An antibody Fv against a Bacillales general stress protein

The starting design is an antibody Fv that sits across helices, strands and loops of its target, a general stress protein from Bacillales. None of these binders has been made or tested, so structures and binding effects alike are predictions.

Target sequence: MVQGVKETQLQEKIVKALSGNPVCSFATIEGNKPKVRYMALFNDNLTIYLATNKKTHKVEELQKNPHVHILTGFDGKPSSVILQVEGTAKISQNESLKEKLWQDDFKQYFEGKQDPNYVIIEVTPSQIEYMNGEGQPEVWQG

Starting design: VH: QVQLVQSGAEVKKPGASVKVSCKAFGYTFTEGAIHWVRQAPGQGLEWVGWIRPSDGKTNYAQKFQGRVTMTRDTSISTAYMELSRLRSDDTAVYYCARPEGFLGAFDIWGQGTMVTVSS VL: DIQMTQSPSSVSASVGDRVTIACRASESIGLKLNWYQQRPGKAPQLLIYAASVLASGVPSRFSGSGSGTDFTLTINSLQPEDFATYYCQQSYKFPYTFGGGTKLEIK

Predicted structure:
């Protein structure tokens, strides 16, 4: 009971932080070297979604190595809530998900919600570190 | 390194056309749109439109519809903006720009091309 | 089209001052609001995207806030290099539109 309440409170803080941070640094492995880029971040609870083009190098590399890391919340302020997400990614063409995440300005990249090159990177976290500058990081385990 | 490099300054008479080029370096040219933004002397920024290099689809601000034509040559990673029937109020610096990561924020800009339209 | 109204159009300030610039959208744009700095004779440079996220290399004295229709850019402890023109821009839908600019001048 007490442990469940504490984990629920941490999860709520993490979800609030994800929902409040519309961008992230997204790290992938290319061969044996890390690569990082900024991406728009969407979440449903703890699941993280990133829209992208199927033909990009990052999608190719994720099919070879699904391990990823996400950093979000950094804005240069001492009081920032910072999340570090360790997880695995898969490439989804789920039409309901693509429709949910569609933005009007994606038409500069894709013909529409059903464009086969419009894909969603779905990140399943295995560990999330939550830090707000007030002490030791709190750690959620998946 | 990612950059956009534009063609040099142009001086034109009213009624002529101008074609500005924008060459992309350091990324896959066909990944997303190239946008064009102009700025008249002493004025603010005005969005002209975009071209999607993968298939050549365009989207123009209504103000420029019928006078602007955007094209690209994917073999040399170059986008073009042509503005016809030039008027003196088309005098401006024309920028090409690329948004990053589906955020619609222009993180990479060309250096600008001054187009002067005068009698 | 979404109109972006920026205020003030100019501000005079001294090094070390705190300055706040407002940007208002004619309809809700969520968090799709970006800020640019433009020095004379240069292309604009991205400062802030998604209303509050600092672009790479931007000093922490810059901050952005707001959502929906009302947004602010704040510059704490102005430095000599901060005297420039600042633009907001919505990226919610096409056509993308910019505010009219705010010229920040040395007093």

Numbering runs sequentially along each chain. Binder residues are marked VH or VL, and all others belong to the target.

Much of the Fv gathers around the target's helical stretch from D104 to Y109. VH H35 and VL Y96 hydrogen bond to Q108, VH W50 and VH R52 lie against it, and VL K32 forms a salt bridge with D105. From CDR-H3, VH F102 and VH L103 reach onto the target's strands.

The first mutant swaps W to E at position 50 of VH, in CDR-H2, where the tryptophan rests against target K107 and Q108. Predicted affinity decreases sharply. No reliable bound arrangement emerges, so the glutamate's contacts are unknown. A short, charged side chain probably cannot replace the broad ring, even with a target lysine nearby.

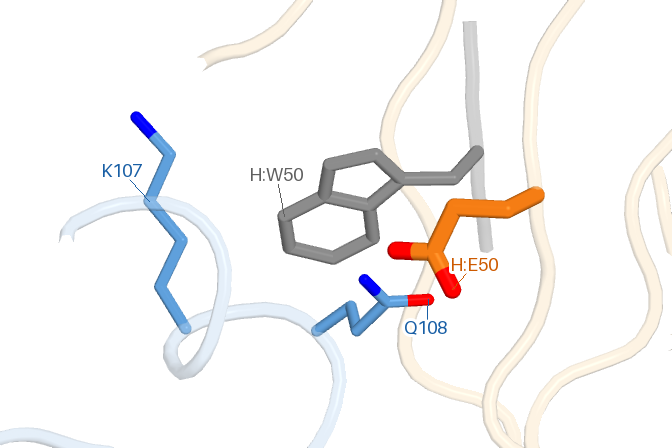
W to E at VH position 50 beside target K107 and Q108, with the old side chain gray, the new one orange and target residues blue. The close-ups each come from a single predicted structure, whose polar contacts are dashed; some don't hold up in repeat predictions, and the text doesn't count them.

In the same loop comes R to E at position 52 of VH. The arginine hydrogen bonds to the backbone of target K107 and F110 and touches Q108, Y109 and E111. This mutant is expected to be a far weaker binder. Its placement on the target is uncertain, but glutamate cannot donate those hydrogen bonds and may also be repelled by E111.

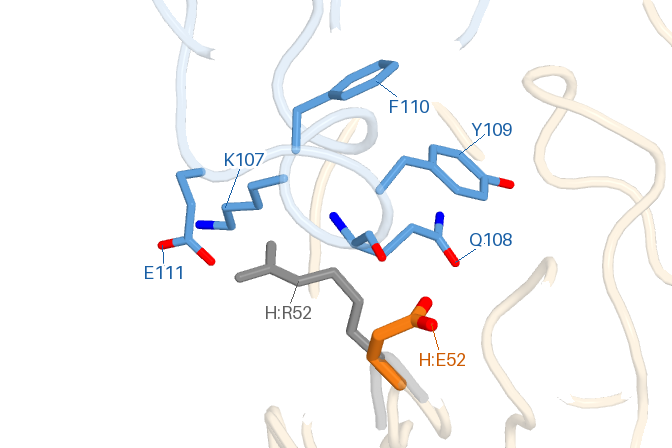
R to E at VH position 52, with target K107 through E111.

The next mutant pairs two VH swaps, E to R at position 31 and D to L at position 55. The CDR-H1 glutamate grazes target N53 and Y109, while the CDR-H2 aspartate sits near the similarly charged E111. Predicted binding is essentially unchanged, and the starting design remains the parent. VH R31 meets T56, VH L55 meets E111, and VH R52 gains a salt bridge with E111. The contacts look more favorable and leave the flat result unexplained.

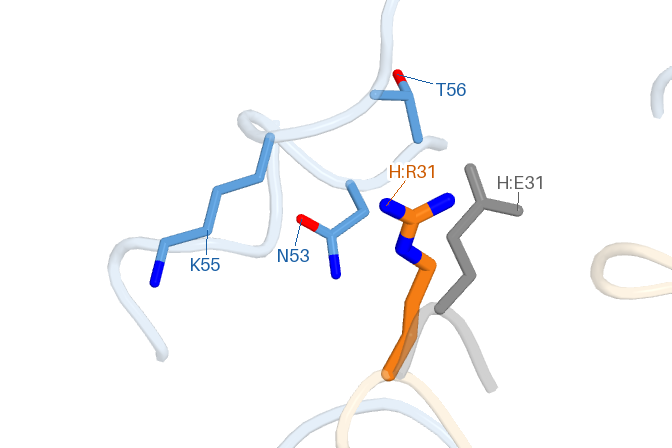
E to R at VH position 31, with target N53, K55 and T56.

Over in CDR-L2, S to K at position 52 of VL replaces a serine that only brushes target D75. The modelled interface improves, and this mutant becomes the parent. The lysine hydrogen bonds to the backbone of G20, and elsewhere VL K93 settles against D104. The longer side chain seems to reach a partner that serine cannot.

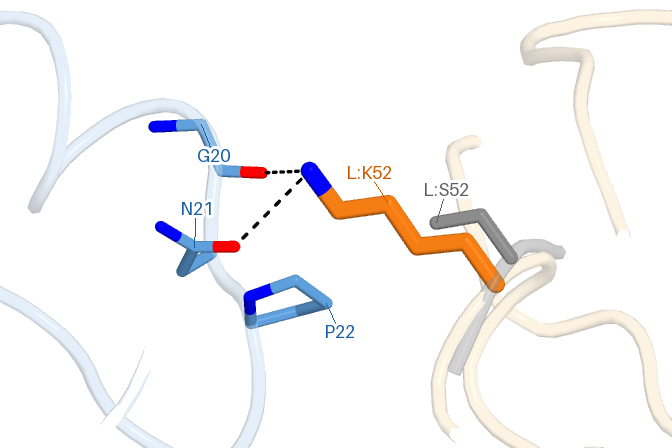
S to K at VL position 52, with target G20, N21 and P22.

Two VL swaps follow, L to N at position 31 and L to F at position 54. The first leucine, in CDR-L1, lies against target P22; the second, in CDR-L2, skims D75 and G76. Predicted affinity stays about level, so neither is kept. VL N31 still touches P22, and VL F54 sits more fully on D75 and G76. Both swaps may matter little, or their effects may cancel.

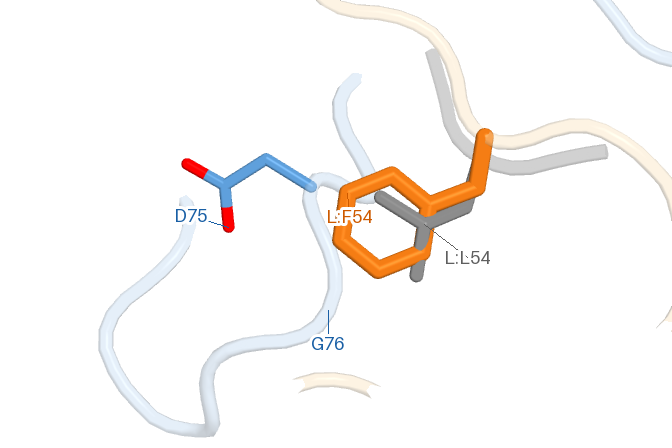
L to F at VL position 54, with target D75 and G76.

Another mutant swaps R to I at position 52 of VH, replacing the arginine that bonds to the backbone of target K107 and F110. The swap is expected to reduce affinity. Isoleucine touches only Q108, while VH A33 loses contact with Q108 and VH F102 with F106. Taken with the glutamate result, this suggests that the site depends on arginine's reach and hydrogen bond donors.

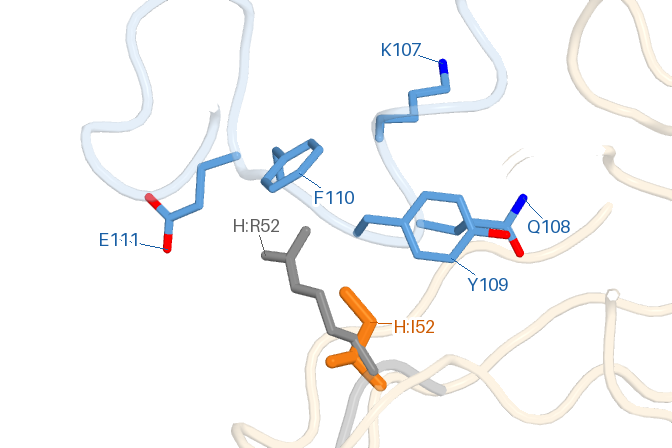
R to I at VH position 52, with target K107 through E111.

In CDR-L3, Y to P at position 96 of VL changes a tyrosine that hydrogen bonds to target D105 and Q108. Predicted binding is reduced. Proline makes no lasting contact and VH R52 slips off Q108, although VL F94 gains contacts with D104. The likely cost is the loss of the tyrosine's hydroxyl, and proline may also constrain the loop.

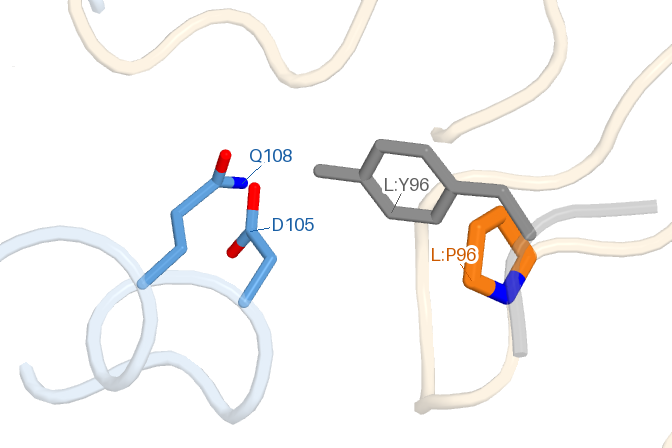
Y to P at VL position 96, with target D105 and Q108.

Next is L to F at position 31 of VL, where the leucine leans on target P22. Predicted affinity increases, and the swap is carried forward. Phenylalanine keeps the P22 contact, and the backbone of VL F94 gains a hydrogen bond to D104. Aromatic rings often stack well on proline, which may give phenylalanine an edge over leucine and asparagine.

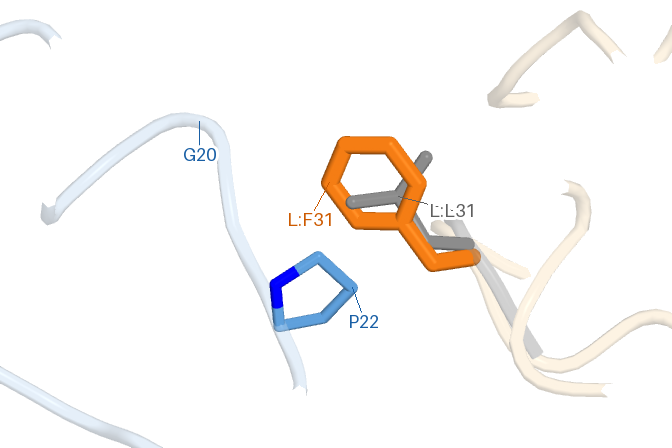
L to F at VL position 31, with target G20 and P22.

A CDR-H3 mutant combines G to L at position 101 and D to H at position 107 of VH. The glycine's backbone hydrogen bonds to target Y109, while the aspartate has no regular target partner. Together the swaps are expected to enhance affinity, and both join the parent. Neither new residue holds a consistent target contact in this model, so the contacts do not explain the gain. An effect on loop shape is possible, but neither swap can be credited alone.

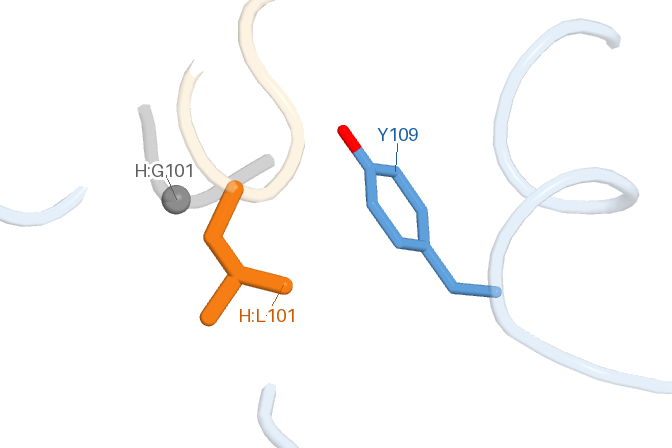
G to L at VH position 101, with target Y109.

Then come N to Y at position 59 of VH and K to R at position 93 of VL. The CDR-H2 asparagine just reaches target K107, and the CDR-L3 lysine rests on D104. The modelled interface is about as good as before, and the parent stays. VH Y59 lies along K107, and VL R93 keeps the D104 contact. Arginine plausibly does the lysine's job, with the added ring contributing little.

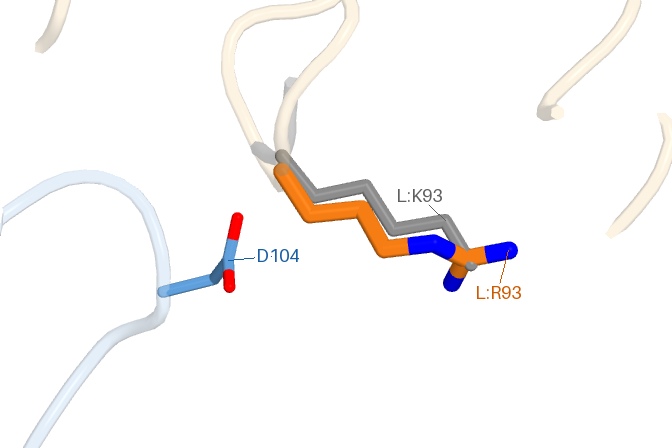
K to R at VL position 93, with target D104.

The next pair is L to E at position 101 of VH and V to T at position 53 of VL. The leucine has no stable target contact, while the CDR-L2 valine nestles against target V23. The modelled interface deteriorates. Salt bridges form from VH E101 to K58 and from VH R52 to E111, but VL T53 scarcely reaches V23, and VL A50 leaves P22. Lost nonpolar contact may outweigh the new charge pairs, though the two swaps cannot be separated.

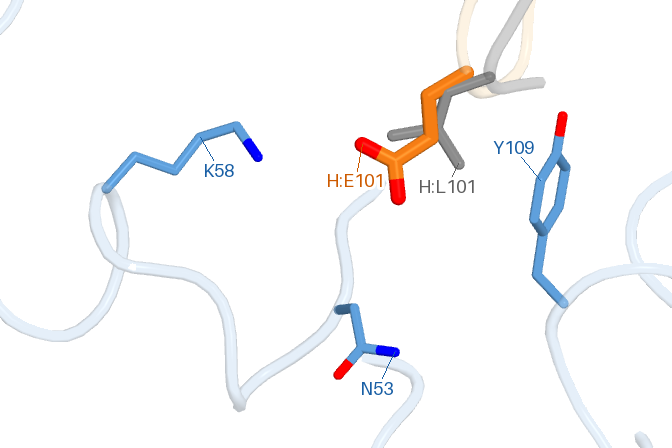
L to E at VH position 101, with target N53, K58 and Y109.

Within VL, V to W at position 53 is combined with F to R at position 94. The valine touches target V23; the CDR-L3 phenylalanine covers D105, K107 and Q108 and bonds to D104 through its backbone. Predicted binding is greatly reduced. VL R94 forms a salt bridge with D104 but sits near the positive K107. VL W53 meets N21 and V23, yet VL F31 and VL K52 lose G20, and VL A50 loses P22. Crowding and charge repulsion could both contribute, despite added VH contacts with Q108.

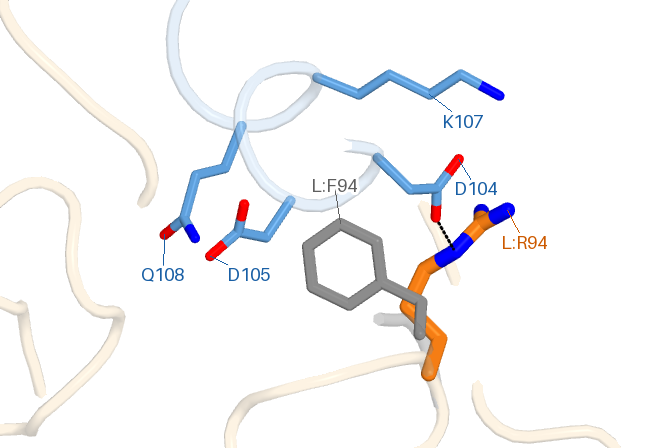
F to R at VL position 94, with target D104, D105, K107 and Q108.

Back in VH, H to N at position 35 comes with P to T at position 53. The CDR-H1 histidine hydrogen bonds to target Q108, and the CDR-H2 proline has no persistent target contact. This mutant is expected to be a stronger binder and becomes the parent. VH N35 keeps the hydrogen bond, and VH T53 stays unengaged. VH A33 and VH R52 close in on Q108, and the arginine also meets E111, while VL F94 loses K107 and VL Y96 loses D105. The pair may let VH fit more snugly around Q108.

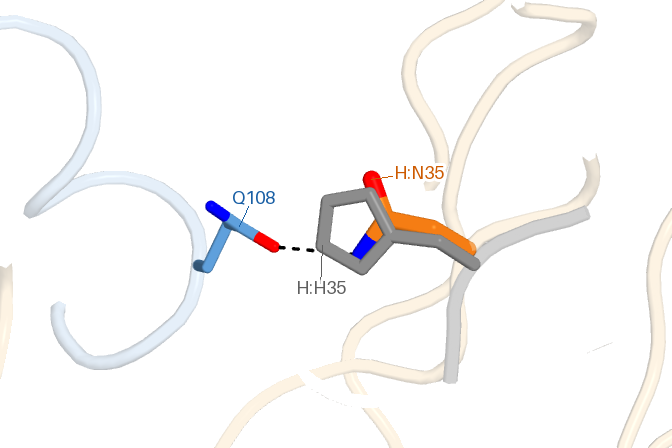
H to N at VH position 35, with target Q108.

A single swap, N to S at position 35 of VH, replaces the asparagine now bonded to target Q108. Predicted affinity decreases steeply. Serine hardly reaches Q108, and CDR-H3 contacts shift: the loop gains contacts with Y109, but VH L101 loses one it has acquired with Y38, and VH L103 and VH G104 lose backbone hydrogen bonds to D105. Serine is probably too short for the bond that histidine and asparagine both make.

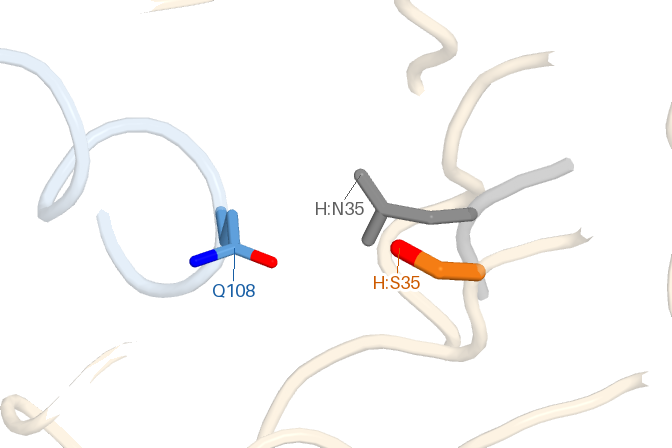
N to S at VH position 35, with target Q108.

Another mutant joins F to M at position 102 of VH with K to N at position 32 of VL. The CDR-H3 phenylalanine sits among target A51, T52, F106, Y109 and F110, and the CDR-L1 lysine pairs with D105. Predicted binding is much the same, so the parent is retained. VH M102 keeps those neighbors except T52, while VL N32 gives up the salt bridge and only grazes Q103. Methionine appears to fill the nonpolar site adequately, and the salt bridge seems dispensable in this combination.

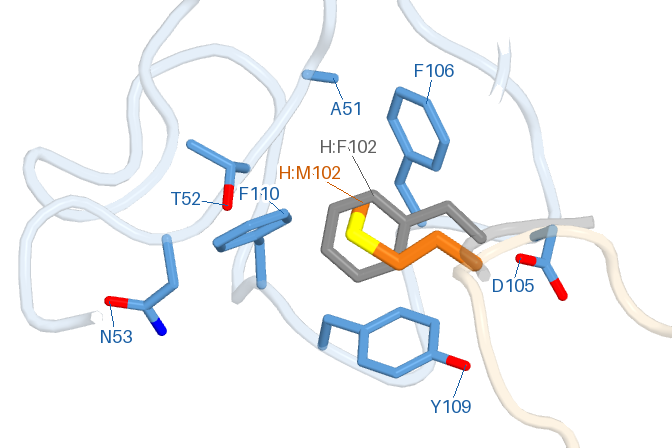
F to M at VH position 102, with target residues including A51, T52, F106, Y109 and F110.

The best design overall is the parent that remains, and it is expected to be a much stronger binder than the start, with a confidently modelled interface. In VH it carries H to N at position 35, P to T at 53, G to L at 101 and D to H at 107. In VL it carries L to F at position 31 and S to K at 52.

Final design: VH: QVQLVQSGAEVKKPGASVKVSCKAFGYTFTEGAINWVRQAPGQGLEWVGWIRTSDGKTNYAQKFQGRVTMTRDTSISTAYMELSRLRSDDTAVYYCARPELFLGAFHIWGQGTMVTVSS VL: DIQMTQSPSSVSASVGDRVTIACRASESIGFKLNWYQQRPGKAPQLLIYAAKVLASGVPSRFSGSGSGTDFTLTINSLQPEDFATYYCQQSYKFPYTFGGGTKLEIK

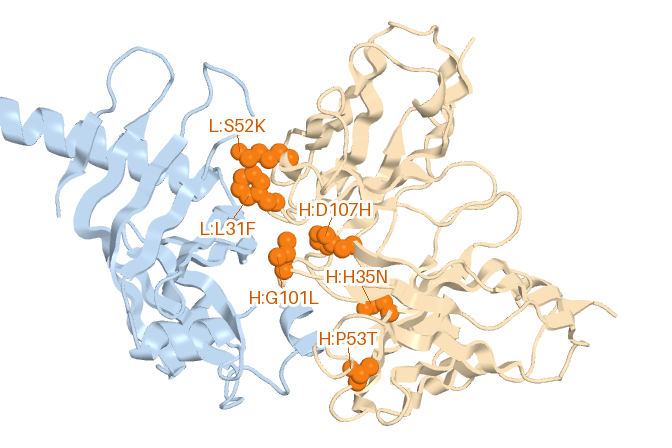
The whole final complex, with the target pale blue, the binder pale orange and side chains that differ from the start as orange spheres.

Against this target, the predictions favor a binder that surrounds Q108 and its helix. That means a broad aromatic ring at VH 50, arginine at VH 52 to bond with the target backbone, asparagine or histidine at VH 35, and tyrosine at VL 96. A large nonpolar side chain suits VH 102, beside target F106, Y109 and F110. For the patch from target G20 to V23, they favor phenylalanine at VL 31 and lysine at VL 52.

The predictions argue against glutamate at VH 50 or VH 52, and against side chains that give up the hydrogen bonds at VH 35, VH 52 or VL 96. Paired swaps suggest, less firmly, keeping valine at VL 53 and phenylalanine at VL 94. Close fit and well-placed hydrogen bonds look more useful here than extra salt bridges, since no mutant that adds one improves predicted binding.